Biochemist: The target is the ribosomal silencing factor RsfS from Actinomycetota: MEAQEIVEIAAQAAAEKLATDISIIDVSSIFVITDYFMICSGQTGRQVQTIAENIEDKLRELKVRKIGLEGDKEKSWILLDFGAVIVHIFTQEQRNFYQLEKLWSDAPRRTWETG

The starting nanobody is: QVQLQESGGGLVQAGGSLRLSCAASGGIFKYYNMAWFRQAPGKAREFAAGIFAANGVTDYEDSVKGRFTISRDNAKNTMYLQMNSLKPEDTAVYYCAAKNAVYIFGISSESKYAYWGKGTQVTVSS

Computed backbone of the complex, before any changes:
């Protein structure tokens, strides 16, 4: 499955669980292995976990399995690593604190919008 | 590939100061979280200090808090460790390490770092 398809499925799965500010950043010109970062927000650690679980479930149904998982005990932040696509799910507070996407402010990006 | 080279180690009296440098090449430095680890004789390598690329937040091992200051200068592709009020127990080989800033978790976890310098010796005499 192509990286663009993986990231779009992840974004749709995040939207289904009411993730906000879903951003897709094209880093294929910066990194060799990773093509896309997706970053999104949940309101609580519970929602962050629910978003992460739905993303993983949808991709697993299509035989795409995560190769890495990181996060804190409070679920204020979760990273899902699918190789060519890396997904970050933050509470809004933690997203504002880490400012991770600022590092790639010059990379091509889009906001995922579902009607 | 990121390549890392430490400098600034040496012999110093207890209570003195040293500033270590870690020069990076072969990659884009601003995309890396950076850390200093240290290894005393006969001991496992341990985290000393880390700095996040995106927000510049720092983290320190408890025994060095207030005495060590980590910093970075992206224009010079260099990370620094200012070590003040040095003690004999600070004697160690100090290593700089780097990992892709996308991996926020584990700033203090040795196994999370992909790139390592060769180390610089710091010796604090009593």
């Amino acid at each position: 499955m192509e990286a663009q398809e993986i990231v779009e499925i992840a974004a749709q799965a995040a939207a289904e669980k009411l993730a906000t500010d879903i951003s897709i950043i094209d880093v294929s010109s910066i990194f060799v292995i990773t093509d896309y970062f997706m970053i999104c927000s949940g309101q609580t650690g519970r929602q962050v976990q629910t978003i992460a679980e739905n993303i993983e479930d949808k991709l697993r149904e299509l035989k795409v399995r995560k190769i890495g998982l990181e996060g804190d005990k409070e679920k204020s932040w979760i990273l899902l690593d699918f190789g060519a696509v890396i997904v970050h799910i933050f509470t809004q507070e933690q997203r504002n604190f880490y400012q991770l996407e600022k590092l790639w402010s010059d990379a091509p990006r889009r906001t995922w919008e579902t009607g | 590939q990121v390549q890392l080279q430490e400098s600034g180690g040496g012999l110093v009296q207890a209570g003195g100061s040293l500033r270590l440098s870690c020069a990076a090449s072969g990659g884009i430095f601003k995309y890396y979280n950076m850390a200093w680890f240290r290894q005393a004789p006969g001991k496992a390598r341990e985290f000393a200090a880390g700095i996040f690329a995106a927000n510049g937040v720092t983290d320190y091992e408890d025994s060095v808090k207030g005495r060590f200051t980590i910093s970075r200068d992206n224009a010079k592709n260099t990370m620094y460790l200012q070590m003040n009020s040095l003690k004999p127990e600070d004697t160690a080989v100090y290593y700089c390490a780097a990992k892709n800033a996308v991996y926020i978790f584990g700033i203090s976890s040795e196994s999370k770092y992909a790139y390592w310098g060769k180390g610089t010796q710091v010796t604090v005499s009593s």

Structural biologist: Every structure and outcome here is computed from a model, so the effects are plausible but unconfirmed by measurement.

Biochemist: Numbering sequentially along each chain, what does Tyr31His + Asn100Tyr + Tyr103Leu do to the binder?

Structural biologist: It is predicted to impair binding, and no reliable pose emerges. In the starting design, CDR1's Tyr31 lies against the target's Ile30, Leu103 and Trp104. In CDR3, Asn100 touches target Phe31 and Tyr103 hydrogen-bonds to target Asp81, which leucine cannot do.

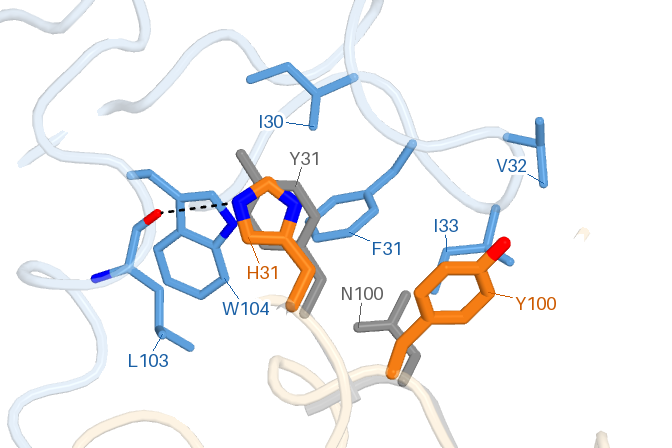
Tyr31His + Asn100Tyr near target Ile30, Phe31, Leu103 and Trp104, with old side chains gray, new ones orange and target residues blue. Here and below, any dashes link polar atoms that lie close in one sampled model; the text counts only contacts that most of the models share.

Biochemist: And Val57Arg + Ile104Pro + Phe105Tyr?

Structural biologist: This is predicted to improve binding greatly and becomes the running best. In CDR2, Arg57 keeps valine's contact with target Phe97 and adds a hydrogen bond to its backbone, while neighboring Asn55 gains bonds to target Tyr98 and Gln99. Pro104 loses target Leu100 but retains Trp77, Phe90 and Tyr98, perhaps stiffening CDR3. Tyr105 stays on target Trp77, exchanging Glu70 and Gly71 for Asp72. The credit cannot be divided.

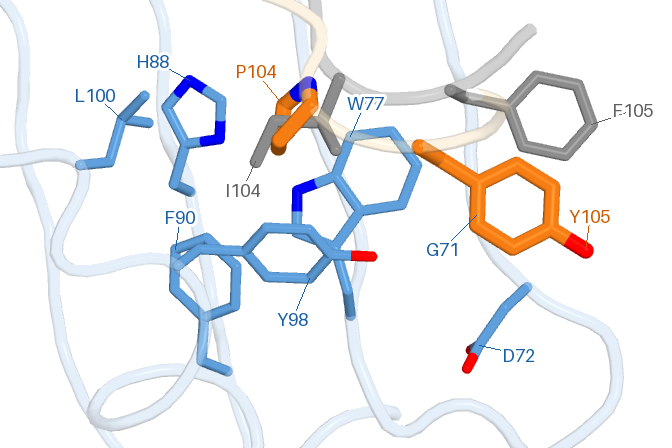
Phe105Tyr + Ile104Pro beside target Asp72, Trp77, Phe90 and Tyr98.

Biochemist: Building on that, what about Phe52Tyr + Asn55His + Tyr105Phe?

Structural biologist: Binding is predicted to be sharply impaired. His55 still touches target Gln99 but loses asparagine's hydrogen bonds to it and to the Phe97 and Tyr98 backbone, suggesting that the small amide fits better. Tyr52 keeps target Tyr98, and Phe105 returns to target Glu70 and Gly71.

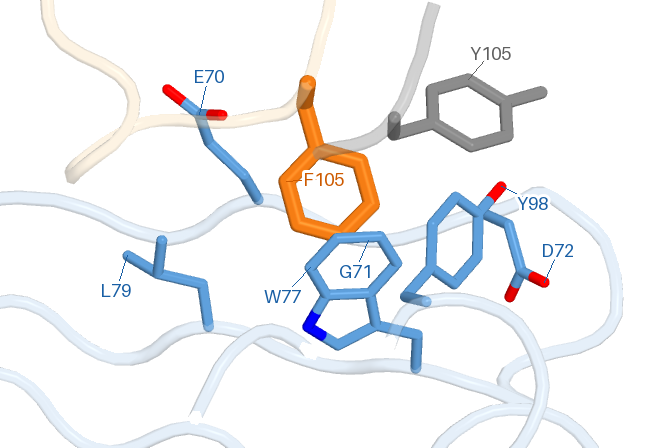
Tyr105Phe near target Glu70, Gly71, Asp72 and Trp77.

Biochemist: How does Tyr31Arg + Ala53Gly + Tyr103Leu fare?

Structural biologist: It is predicted to impair binding severely, leaving the placement uncertain. Arginine puts a charge where Tyr31 meets the target's hydrophobic Ile30, Phe31 and Leu103, a likely mismatch. Ala53 only grazes target Leu103, and Tyr103 rests on target Leu79.

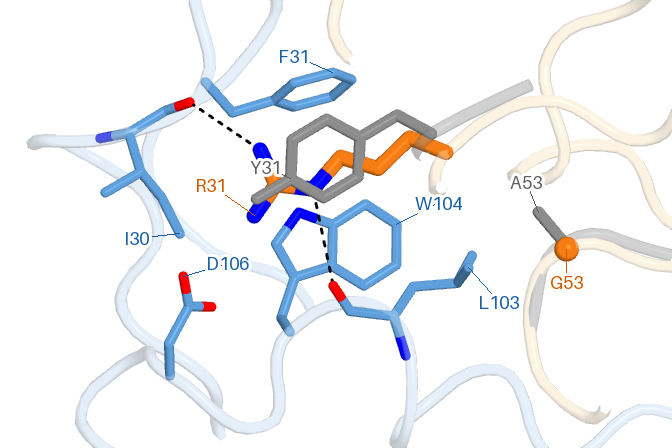
Tyr31Arg + Ala53Gly beside target Ile30, Phe31 and Leu103.

Biochemist: What about Phe52Leu + Val102Ile + Pro104Ile?

Structural biologist: The model predicts much impaired binding. Leu52 keeps target Tyr98, Ile102 trades target Phe31 for Ile86, His88 and Leu100, and Ile104 adds target His88 and Leu100. However, Asn55 loses target Gln99. Extra hydrophobic contact evidently need not mean a better fit.

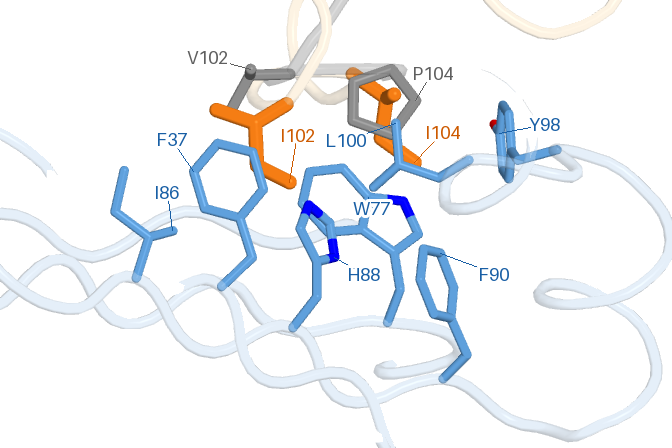
Val102Ile + Pro104Ile among target Phe37, Trp77, His88 and Leu100.

Biochemist: And Phe52Asp + Arg57Asp + Val102Tyr?

Structural biologist: A large impairment of binding is predicted. Asp52 and Asp57 scarcely reach target Tyr98 and Phe97, and the bonds from Arg57 to Phe97 and from Asn55 to Tyr98 and Gln99 disappear. Carboxylates probably suit this aromatic patch poorly. Tyr102 preserves valine's contacts and adds target Ile86.

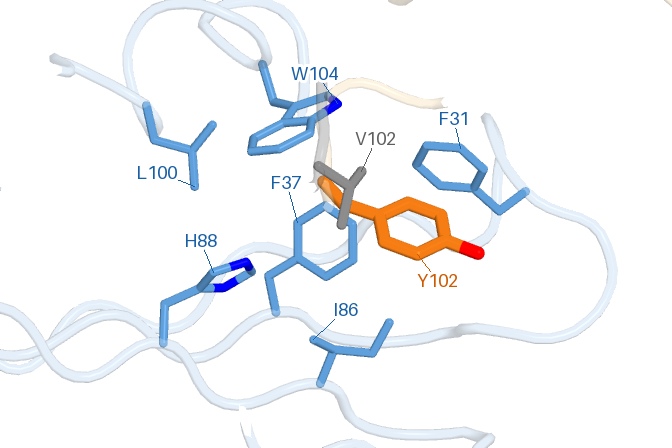
Val102Tyr among target Phe31, Phe37, Ile86 and Trp104.

Biochemist: What comes of Arg57Trp + Ala101Met + Pro104Tyr?

Structural biologist: These are predicted to impair binding heavily, with no dependable complex. Larger side chains may crowd the places where Ala101 meets target Leu103 and Pro104 meets target Trp77, Phe90 and Tyr98. Tryptophan also removes the arginine that bonds to target Phe97.

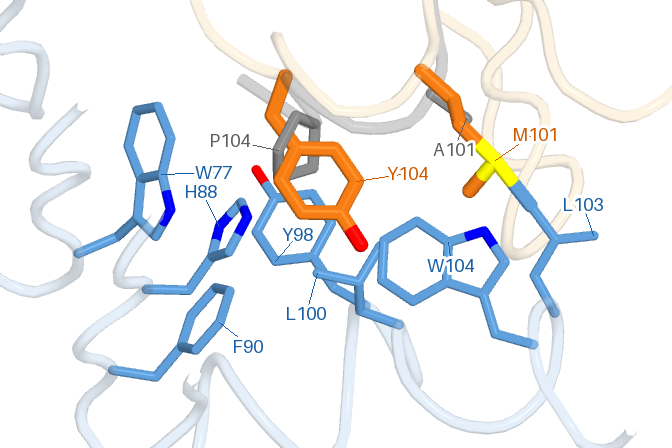
Pro104Tyr + Ala101Met near target Trp77, Phe90, Tyr98 and Leu103.

Biochemist: Next, Tyr31Ile + Asn55Tyr + Arg57Val?

Structural biologist: Predicted binding is greatly impaired, and the pose is unresolved. The design replaces both CDR2 side chains that hydrogen-bond to target Phe97 through Gln99. Isoleucine is hydrophobic, but may not cover target Ile30, Phe31 and Leu103 as Tyr31's ring does.

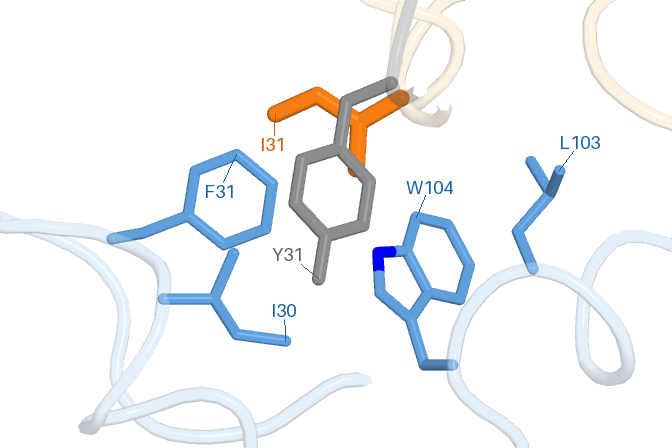
Tyr31Ile beside target Ile30, Phe31 and Leu103.

Biochemist: And Tyr31Lys + Arg57Leu + Tyr105Arg?

Structural biologist: That is predicted to impair binding markedly, again without a trustworthy pose. Lys31 brings charge to a hydrophobic patch, Leu57's side chain cannot bond to target Phe97, and Arg105 removes the ring lying against target Trp77. Any of them could contribute.

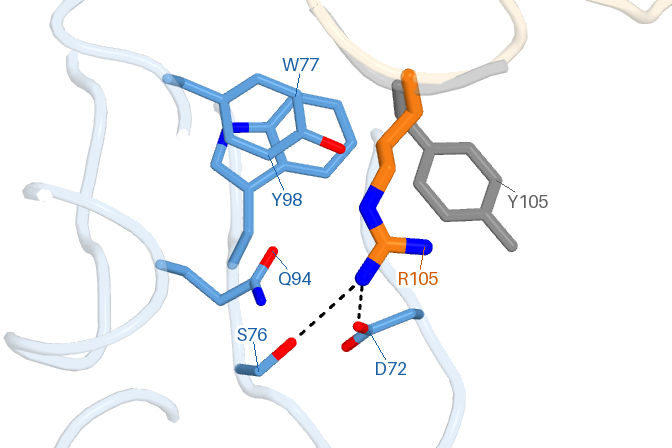
Tyr105Arg near target Asp72 and Trp77.

Biochemist: How about Phe52Trp + Ala53Ser + Ala101Ser?

Structural biologist: The prediction is impaired binding. Trp52 keeps target Tyr98, and Ser53 brushes target Leu103 as alanine does. Ser101 loosens alanine's contact with that leucine, perhaps because a hydroxyl suits it less well, though these modest differences leave the result largely unexplained.

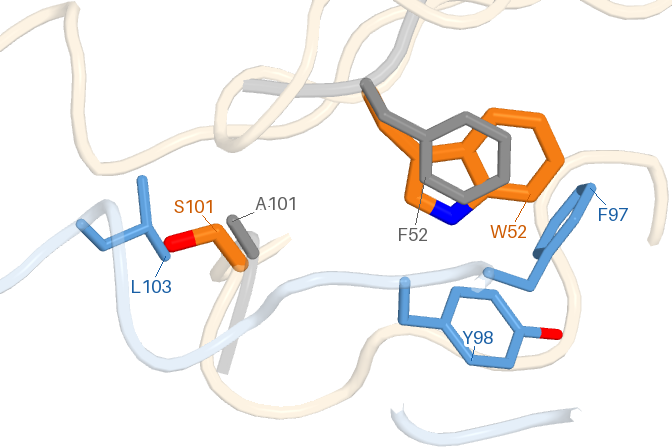
Phe52Trp + Ala101Ser beside target Phe97, Tyr98 and Leu103.

Biochemist: What does Asn55Tyr + Arg57Leu + Tyr105Ile do?

Structural biologist: It is predicted to impair binding substantially. Tyr55 lies against target Gln99 and Lys102, and Leu57 against target Phe97 and Tyr98, but the hydrogen bonds from both positions vanish. Nonpolar contact seems a poor substitute. Ile105 keeps target Trp77 while shifting from Asp72 to Glu70 and Gly71.

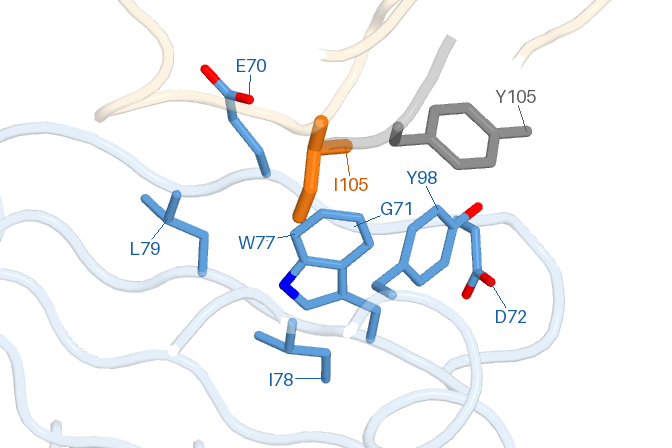
Tyr105Ile near target Glu70, Gly71, Asp72 and Trp77.

Biochemist: And Lys30Tyr + Pro104Ile + Tyr105Arg?

Structural biologist: Binding is predicted to be strongly impaired, with no settled placement. Tyrosine cannot make Lys30's salt bridge to target Asp106, and both Pro104 and Tyr105, which lie against target Trp77, are replaced.

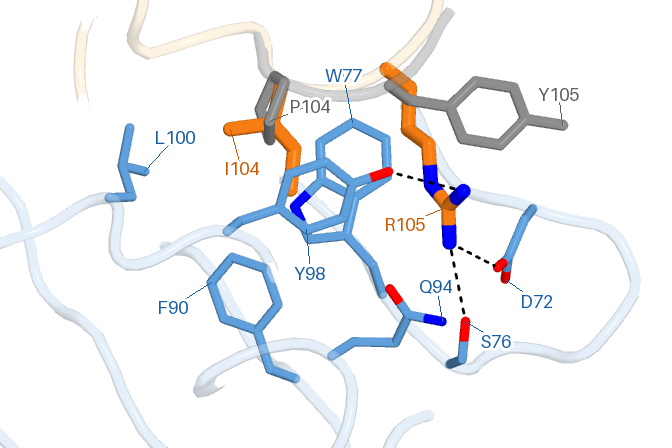
Tyr105Arg + Pro104Ile around target Asp72, Trp77, Phe90 and Tyr98.

Biochemist: What about Phe52Met + Val102Tyr + Tyr103Arg?

Structural biologist: This design is predicted to improve binding and is the new running best. Flexible Met52 reaches target Phe97 as well as Tyr98. Tyr102 keeps valine's contacts with target Phe31, Phe37 and Trp104 and its backbone bond to His88, while extending to Ile33, Leu79 and Ile86. Arg103 leaves target Leu79 for a salt bridge with Glu70. Tyr102 also appears in the poorly rated design with Asp52 and Asp57, so its partners seem to matter.

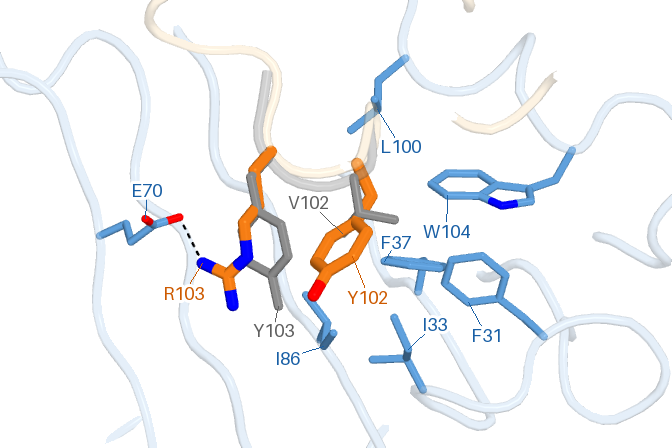
Val102Tyr + Tyr103Arg among target Phe31, Ile33, Phe37, Glu70 and Ile86.

Biochemist: From there, Tyr31Arg + Ala53Arg + Tyr102Ser?

Structural biologist: The model predicts severely impaired binding and cannot place the binder reliably. Serine is probably too small for Tyr102's hydrophobic pocket. The arginines add charge where Tyr31 now meets target Phe31 and Trp104 and where Ala53 skims target Leu103.

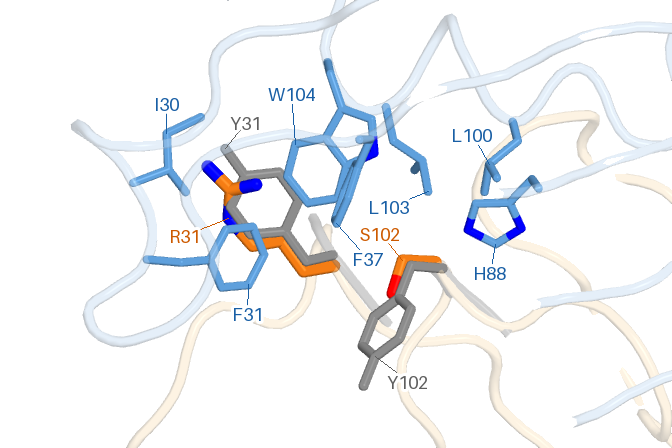
Tyr102Ser + Tyr31Arg near target Phe31, Phe37, His88 and Trp104.

Biochemist: And Ala54Gly + Asn55Ser + Tyr102Thr?

Structural biologist: They are predicted to impair binding greatly. Of tyrosine's target partners, Thr102 keeps only Trp104, losing even the backbone bond to His88. Ser55 lacks asparagine's hydrogen bonds, and Gly54 lacks the methyl that meets target Leu103. Each smaller residue gives up contact.

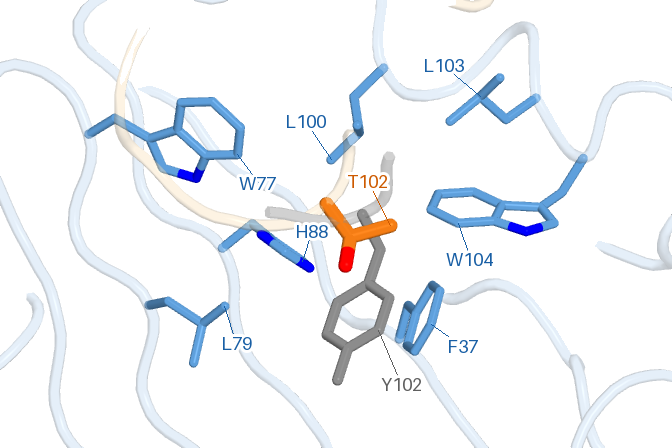
Tyr102Thr near target Phe37, Leu79, His88 and Trp104.

Biochemist: How does Ala54Phe + Ala101Pro + Tyr102Asp fare?

Structural biologist: Predicted binding is badly impaired, with no credible pose. Asp102 would bury a charge in the hydrophobic pocket, while phenylalanine and proline may not fit where the alanines touch target Leu103.

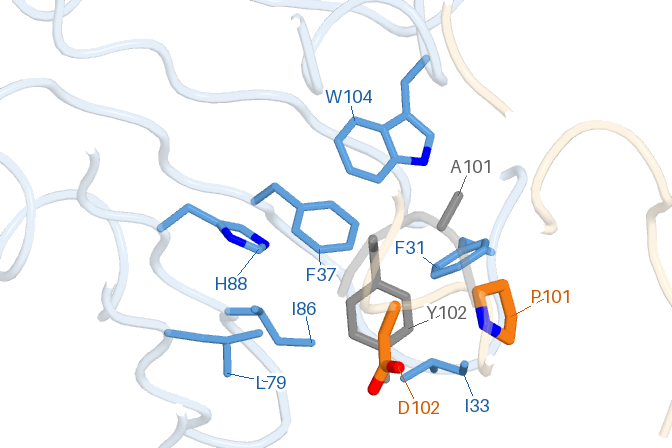
Tyr102Asp + Ala101Pro, overlaid on the earlier design's pose, near target Phe31, Phe37, Ile86 and Trp104.

Biochemist: What about Ala53Ser + Lys99Leu + Gly106Pro?

Structural biologist: The combination is predicted to improve binding and takes over as the running best. Ser53 still only grazes target Leu103, position 99 has no lasting target contact before or after, and Pro106 newly brushes target Tyr98. The effect may be indirect, through CDR3's shape: Tyr102 and Pro104 now press against target His88, and Pro104 gains a backbone bond to target Trp77. Meanwhile, Asn55 loses its bond to target Tyr98, and Tyr105 leaves target Asp72.

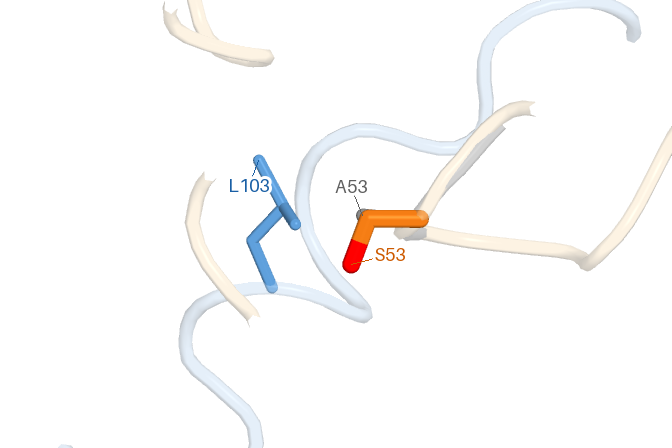
Ala53Ser beside target Leu103.

Biochemist: And Lys30Pro + Ala54Lys + Pro106Tyr?

Structural biologist: This is predicted to impair binding steeply, leaving the pose uncertain. Pro30 forfeits the salt bridge to target Asp106, Lys54 puts a long, charged side chain where alanine meets target Leu103, and Tyr106 removes a proline that may brace CDR3.

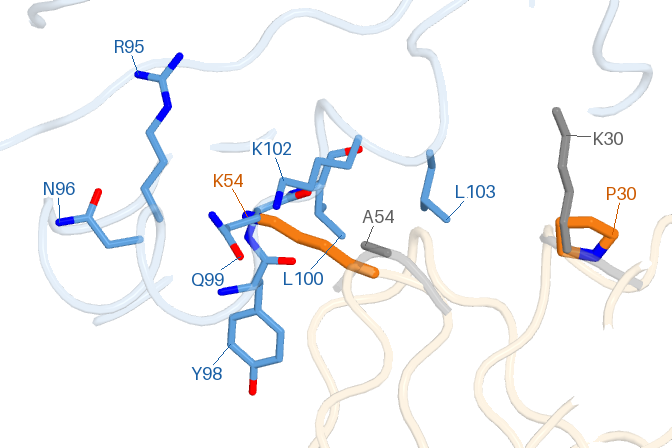
Ala54Lys + Lys30Pro, overlaid on the earlier design's pose, near target Gln99, Lys102 and Leu103.

Biochemist: Which design is best overall?

Structural biologist: The one carrying Phe52Met + Ala53Ser + Val57Arg + Lys99Leu + Val102Tyr + Tyr103Arg + Ile104Pro + Phe105Tyr + Gly106Pro. It is predicted to bind far better than the start, and its interface is modelled with confidence.

Its sequence is: QVQLQESGGGLVQAGGSLRLSCAASGGIFKYYNMAWFRQAPGKAREFAAGIMSANGRTDYEDSVKGRFTISRDNAKNTMYLQMNSLKPEDTAVYYCAALNAYRPYPISSESKYAYWGKGTQVTVSS

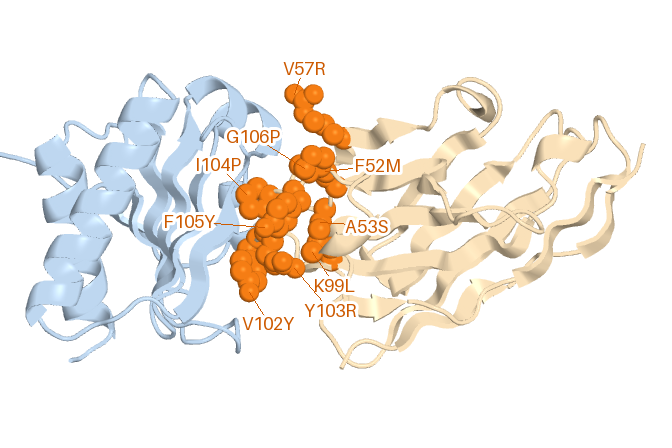
The final complex, with the target pale blue, the binder pale orange and side chains that differ from the start as orange spheres.

Biochemist: So what does this target want from a binder?

Structural biologist: The changes come in groups, so single-position preferences are inferences. In CDR3, the predictions favor a large aromatic at 102, filling the pocket around target Phe31, Phe37, Ile86 and Trp104, with a backbone bond to His88. They favor proline at 104 against target Trp77, Phe90 and Tyr98, flanked by Arg103 and Tyr105, which both end up engaging target Glu70. Leu99 and Pro106 may support that loop.

In CDR2, they favor hydrophobic Met52 against target Phe97 and Tyr98, with Asn55 and Arg57 donating hydrogen bonds to the Phe97 backbone. In CDR1, they favor aromatic Tyr31 against target Phe31 and Trp104, and Lys30 paired with target Asp106. Alanines at 54 and 101 suit target Leu103.

They argue against small polar or acidic residues at 102, charge at 31, acids at 52 and 57, bulk at 54 and 101, and trading CDR2's hydrogen bonds for hydrophobic contact.